The binder covers a surface of a bacterial Hsp20 family protein made of beta strands, their neighbouring loops and a short helical stretch, where hydrophobic side chains lie among charged ones.

Target sequence: MRRDRFYFMFEGWPISGEDEAYPLVDLLLTHQEVCLLAEVPGVPRQALDVKIDENHVEIRGRRCEPEFFAKATHFYKLESFYGFFERRIALPVEVEPRDVKVNLCDGVLHIRIPRRRHKVVEIPVK

The binder is a nanobody, which starts as: QVQLVESGGGLVQAGGSLRLSCAASGITDSTTRLGWYRQAPGKERELVAGIVVGFNVFYYADSVKGRFTISRDNAKNTVYLQMNSLKPEDTAVYYCAAVEDGRGPKIYWGQGTQVTVSS

Computed backbone of the complex, before any changes:
Amino acid sequence: MRRDRFYFMFEGWPISGEDEAYPLVDLLLTHQEVCLLAEVPGVPRQALDVKIDENHVEIRGRRCEPEFFAKATHFYKLESFYGFFERRIALPVEVEPRDVKVNLCDGVLHIRIPRRRHKVVEIPVK
Amino acid sequence: QVQLVESGGGLVQAGGSLRLSCAASGITDSTTRLGWYRQAPGKERELVAGIVVGFNVFYYADSVKGRFTISRDNAKNTVYLQMNSLKPEDTAVYYCAAVEDGRGPKIYWGQGTQVTVSS
């Protein structure tokens, strides 16, 4: 039995599986920072909205179809994502959101956030 | 020279809403962040929310996430803080801030606007 990968809105089930996530994200930790890399090809910086708090990063945006899609008579391969996306990523450690550094280069969004330092508490010892 | 003028503070009941505005002038290419901080009596000034200039990147203190929203009107050089579901612990003087990069970050502060949330 084959699964259809296409979804029609009036039929009420999704086109793609629930385990797909967009944008693709790499999340890593250094001694000093949490680093998040999101693959957002074709998305200009004005179309990306990012919300950051001490424990989460939320990435929202829209990747628009190329204008020439409207002139197509046939589609032979449609593998790229177009449309609205939203992804919420839990961070492995608490961060300092105000010190975030952001760059968008070659369709990859780079977010680097320093880790929050915890105060060292000395316990009296005899 | 960056100059920041806050408005919109006042007295509000718990559960209510306020919208703070910050009119910014003198913003330069060196200005990297705009945002809101607050200081309650006897406490240190703390982050509320901020914007990374040049991106739609917004950051929040955990204490206000989901309740407060920072936004910017680039045409008017105005930064807003929408505060919903206000609690008595949100009572503080709220300051607009601009951060400029250089040989060490420099922070410009507004005069502050009082927000008081009654029980």

All structures and effects on binding described here are computed predictions, not laboratory measurements.

Residues are numbered sequentially along each chain, not by an antibody scheme, and belong to the binder unless marked as the target's. At the start, N56 and F58 in CDR2 and framework Y60 pair backbone to backbone with target V50 and I52. Nearby, V52, F55 and V57 gather around target V102, while R33 and Y59 meet the target loop from P97 to V100. Each variant is compared with the template, the best design so far.

The double replacement G102S and I107T, in CDR3, seems to enhance predicted affinity. Position 102 makes no lasting target contact before or after. T107, however, hydrogen-bonds to target R98, where isoleucine had no steady partner, and R33 gains packing against target V100. The new hydrogen bond is a likely contributor, though neither replacement is tested alone. Both enter the template.

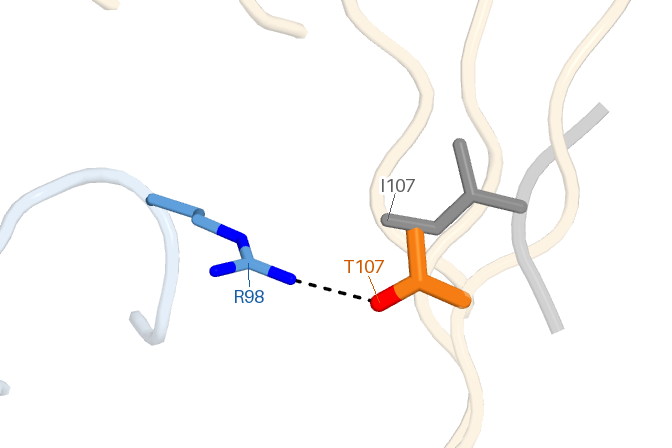
I107T beside target R98, with the old side chain gray, the new one orange and the target blue. Only one of the repeated predictions is pictured each time, with dashes for its possible hydrogen bonds; the discussion ignores those that don't recur across predictions.

For binding to the target, N56R is predicted to be beneficial. Asparagine hydrogen-bonds to target D49 and to the backbone of target Q46 and L48. Arginine trades these bonds for a salt bridge with target D49 and packing on target Q46, while the strand pairing holds. Matching the aspartate's charge probably outweighs what is lost, and R56 is carried forward.

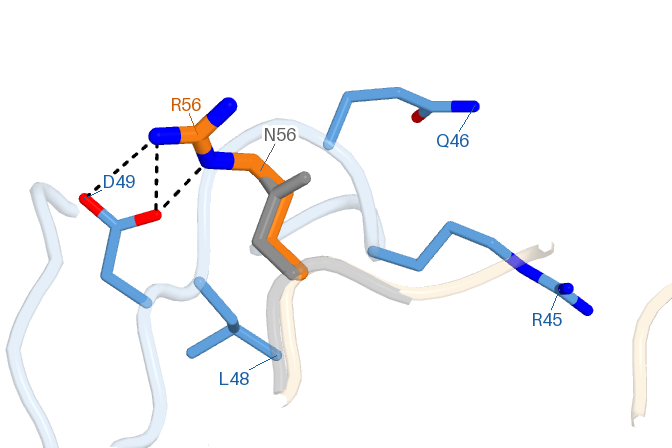
N56R with target R45, Q46, L48 and D49.

With V57R and Y59L in place, the binder is expected to bind far worse. In the template, V57 rests on target V50 and V102, and Y59 spans target I52, P97, R98 and V100. The variant cannot be placed reliably, so its contacts are unknown. A charge in a hydrophobic patch and the loss of a broad ring could both be costly. The template stays.

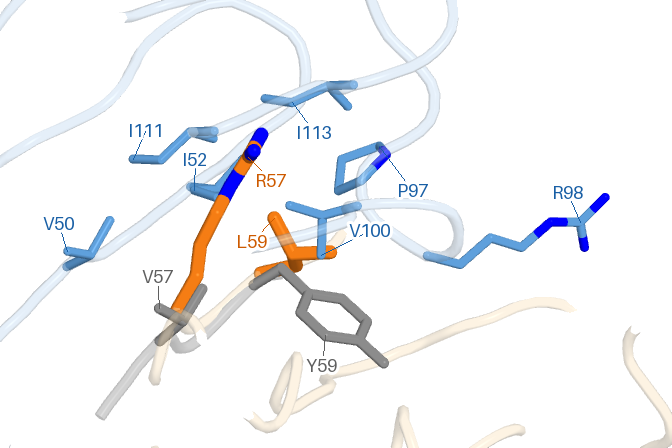
V57R and Y59L laid onto the template's pose, near target V50, I52, P97, R98 and V100.

As a variant of the template, V52P is a much weaker binder in the model. Valine only grazes target V100 and V102 here, yet with proline no dependable binding arrangement emerges. Proline restricts the backbone and lacks an amide hydrogen, so it may distort CDR2. Valine is retained.

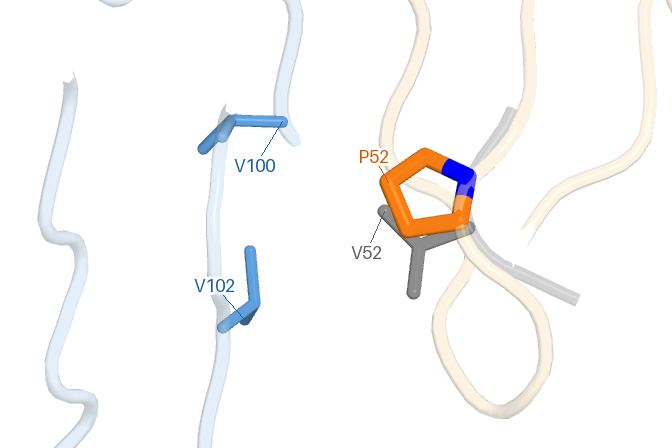
V52P with target V100 and V102.

R33F, in CDR1, appears to raise the computed affinity. Arginine hydrogen-bonds to the backbone of target R98 and touches target D99 and V100, but lies near the like charge of target K101. Phenylalanine instead lies against target P97, R98 and V100. Relief from repulsion and added nonpolar contact may both help, and F33 joins the template.

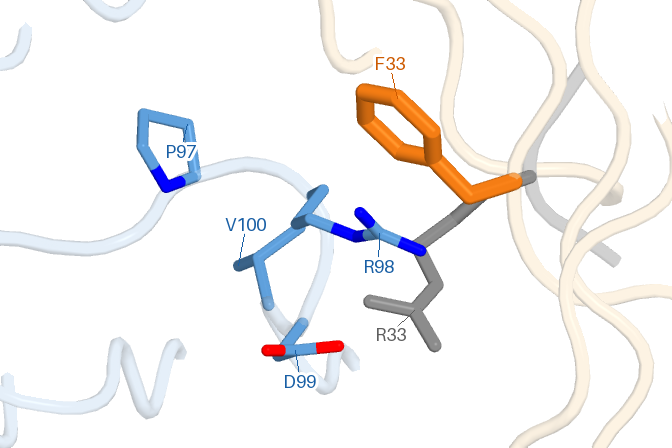
R33F with target P97, R98, D99 and V100.

The combination of T31I, T32N, L34M and D101S is modelled as beneficial for binding. The three CDR1 positions have no steady target contact on either side of this comparison. In CDR3, D101S removes a salt bridge with target K101, and elsewhere V57 loses a contact with target I52. These contacts do not explain the gain, and no single replacement can be credited. All four are kept.

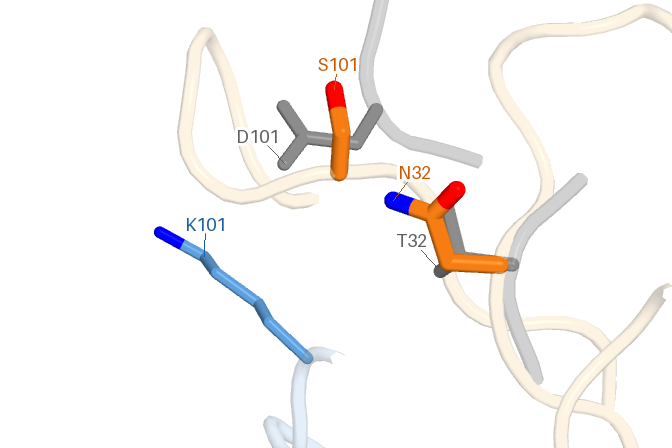
D101S and T32N, shown with target K101.

With G54E in place, the binder is expected to bind about as well as before. The backbone hydrogen bond from this CDR2 position to target R45 persists, and glutamate adds a salt bridge to the same arginine. The cost of taking the charges out of water may offset their attraction. The template keeps glycine.

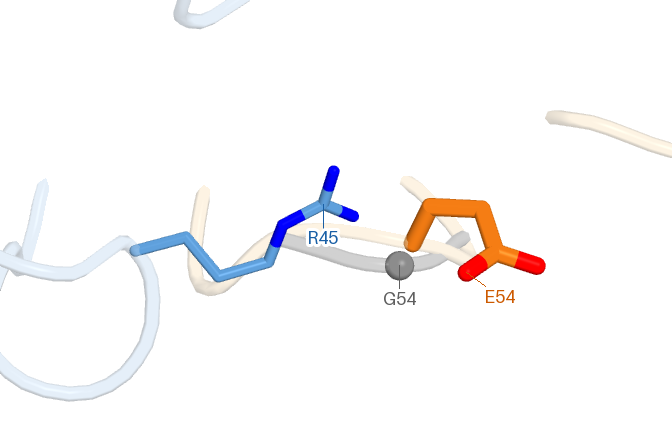
G54E beside target R45.

The F58L variant is a weaker predicted binder than the template. Both residues make the same backbone hydrogen bonds with target V50 and I52. The variant even adds a hydrogen bond from R56 to the backbone of target Q46 and packing of V57 on target I52, so the contacts leave the loss unexplained. Perhaps the ring helps hold the binder's strand in shape. F58 stays.

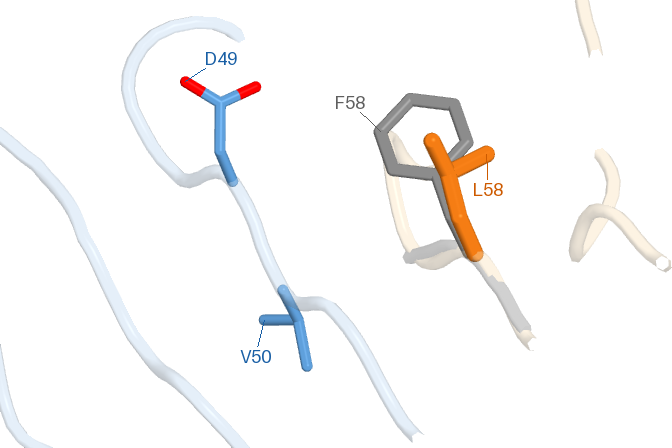
F58L with target D49 and V50.

G54I seems to diminish modelled affinity. Glycine's backbone hydrogen bond to target R45 gives way to a glancing contact, although F55 now reaches target L104 and V57 reaches target I52. A bulky, branched hydrophobic residue may be ill suited to this spot beside a charged arginine. The replacement is dropped.

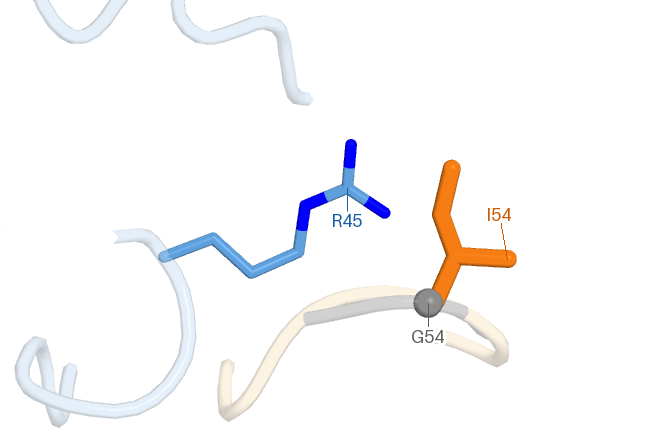
G54I beside target R45.

For predicted binding, F55W is beneficial. Phenylalanine sits against target R45, V102 and N103, and tryptophan keeps these partners while extending to target L104. F33 loses its contact with target V100, but the larger ring presumably more than compensates by covering more of the target strand. W55 enters the template.

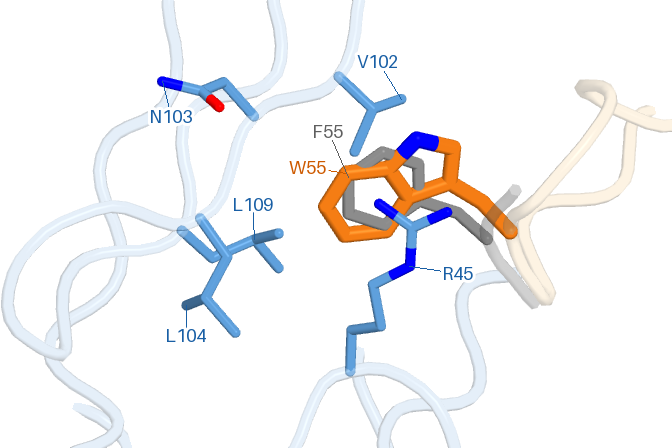
F55W among target R45, V102, N103, L104 and L109.

With T107D, the binder is predicted to hold the target about equally well. Threonine's hydrogen bond to target R98 becomes a salt bridge. A polar partner appears to be enough for this arginine, with no clear reward for a full charge, and T107 remains.

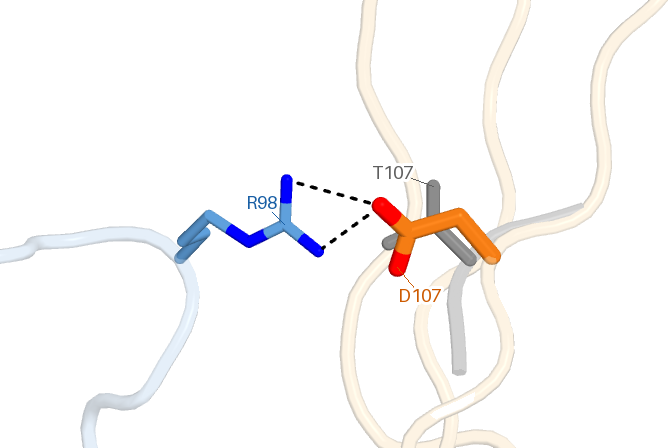
T107D beside target R98.

As a variant of the template, G54D is about equally effective in the model. Aspartate only brushes target R45, and the backbone hydrogen bond is gone. Losing that bond therefore seems insufficient to explain the isoleucine result, and an acidic side chain may simply be easier to accommodate near arginine. Glycine is kept.

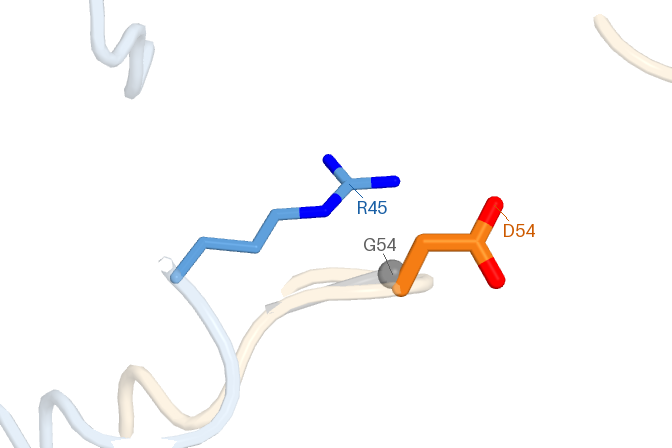
G54D beside target R45.

Together, I31T, F33K, W55L and F58T appear to cut predicted affinity sharply. I31 has no steady target contact, but F33 covers target P97 and R98, W55 reaches from target R45 to target L104, and F58 lies in the paired strand. The variant has no trustworthy placement. Losing these rings, or bringing lysine to a loop with basic residues, could be responsible, but the effects cannot be separated. None is adopted.

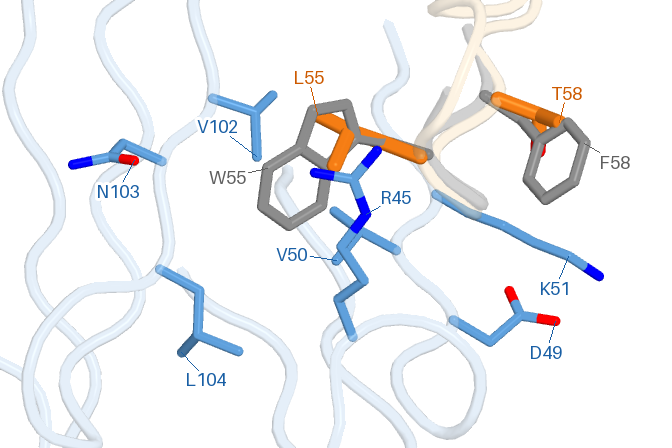
W55L and F58T laid onto the template's pose, near target R45, D49 to K51 and V102 to L104.

V52L is computed to be detrimental to binding. Valine contacts target V102, whereas leucine contacts both target V100 and V102. Meanwhile, framework D62 loses a backbone hydrogen bond to target E54. The longer side chain may nudge the binder out of its preferred seating, so added local contact need not improve the whole interface. V52 stays.

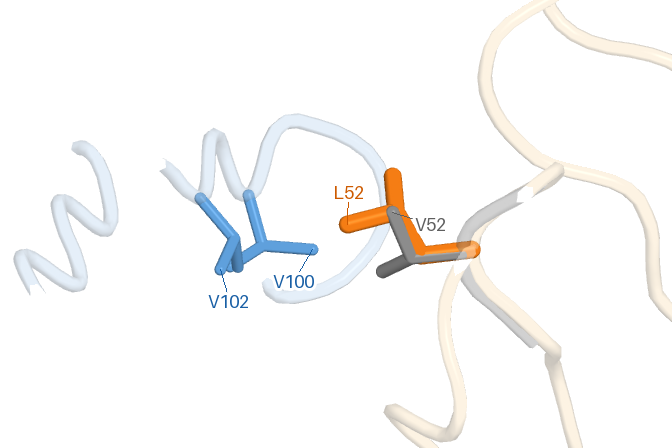
V52L with target V100 and V102.

With F33P, V52T, F58R and T107S in place, the binder is expected to bind much worse. The original residues supply packing on target P97, R98 and V102, pairing with target V50 and I52, and a hydrogen bond to target R98. The new complex is too uncertain to show what survives. Proline may disturb CDR1, and greater polarity may unsettle CDR2, but no one cause is isolated. The template is unchanged.

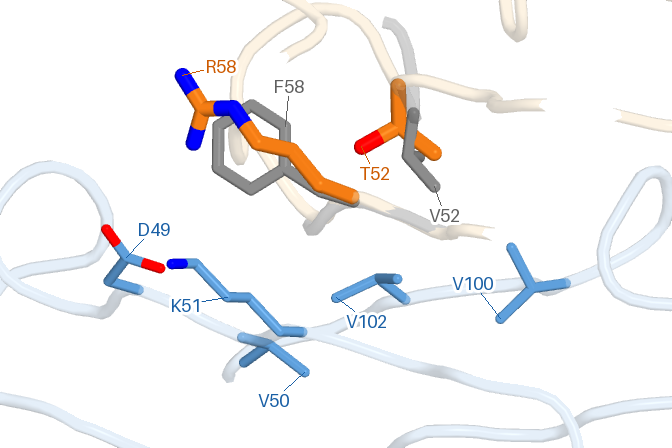
F58R and V52T laid onto the template's pose, near target D49 to K51, V100 and V102.

The R56V variant is a far weaker predicted binder. Valine keeps the backbone pairing with target V50 and nestles against target Q46, L48 and D49, but cannot form the salt bridge. Hydrogen bonds from Y37 to target R98 and from D62 to target E54 also disappear. Together with N56R, this suggests that a positive charge facing target D49 matters, and R56 is retained.

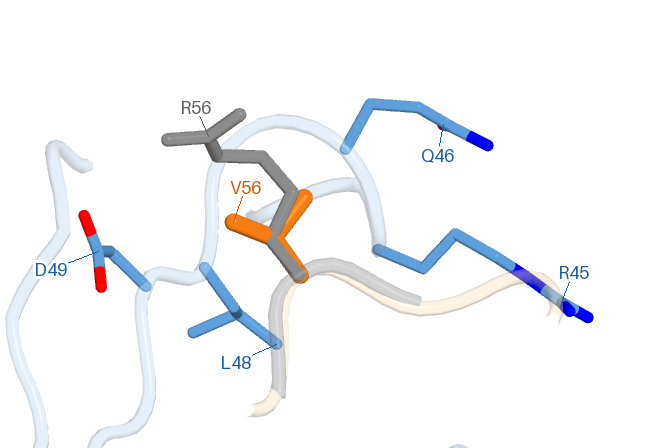
R56V with target R45, Q46, L48 and D49.

Combining W55V, V57L, F58W and Y59K seems to reduce computed affinity greatly. In the template, this stretch pairs with the target strand and covers target V50, I52, P97 and V102 to L104. The model finds no convincing position for the variant. Reshaping so much of CDR2 probably spoils the fit, though individual contributions are unknown. These replacements are discarded.

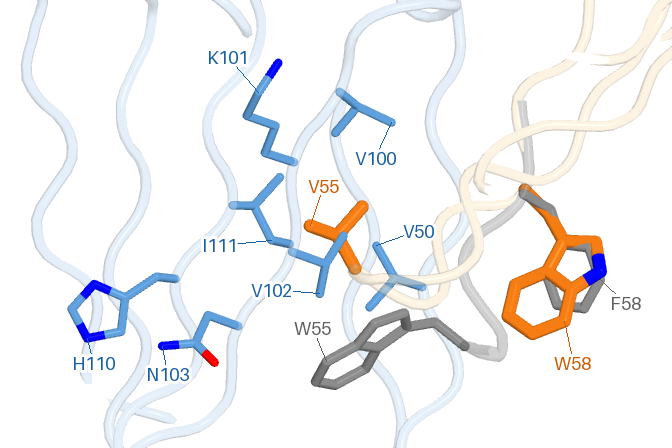
W55V and F58W laid onto the template's pose, near target V50 and V100 to N103.

The best design overall carries T31I, T32N, R33F, L34M, F55W, N56R, D101S, G102S and I107T. It has a confidently modelled interface and is predicted to bind far better than the starting nanobody.

Its sequence is: QVQLVESGGGLVQAGGSLRLSCAASGITDSINFMGWYRQAPGKERELVAGIVVGWRVFYYADSVKGRFTISRDNAKNTVYLQMNSLKPEDTAVYYCAAVESSRGPKTYWGQGTQVTVSS

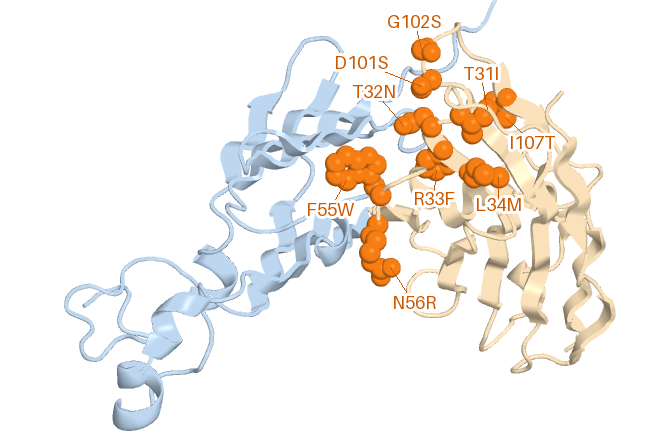
The final complex, with the target pale blue, the binder pale orange and side chains that differ from the start as orange spheres.

For this target, the predictions favor a binder that pairs its backbone at positions 56, 58 and 60 with target V50 and I52. Around that strand they prefer arginine at 56 facing target D49, tryptophan at 55 over target V102 to L104, phenylalanine at 58 and a compact valine at 52. V57 and Y59 add hydrophobic cover, although they are never replaced singly. At target P97 and R98, the favored partners are an aromatic ring at 33 and a polar group at 107.

The predictions argue against proline or leucine at 52, isoleucine at 54, valine at 56, leucine at 58 and replacing several of the hydrophobic interface residues at once. Acidic residues at 54 or 107 are tolerated but bring no clear predicted gain, even when they form a salt bridge.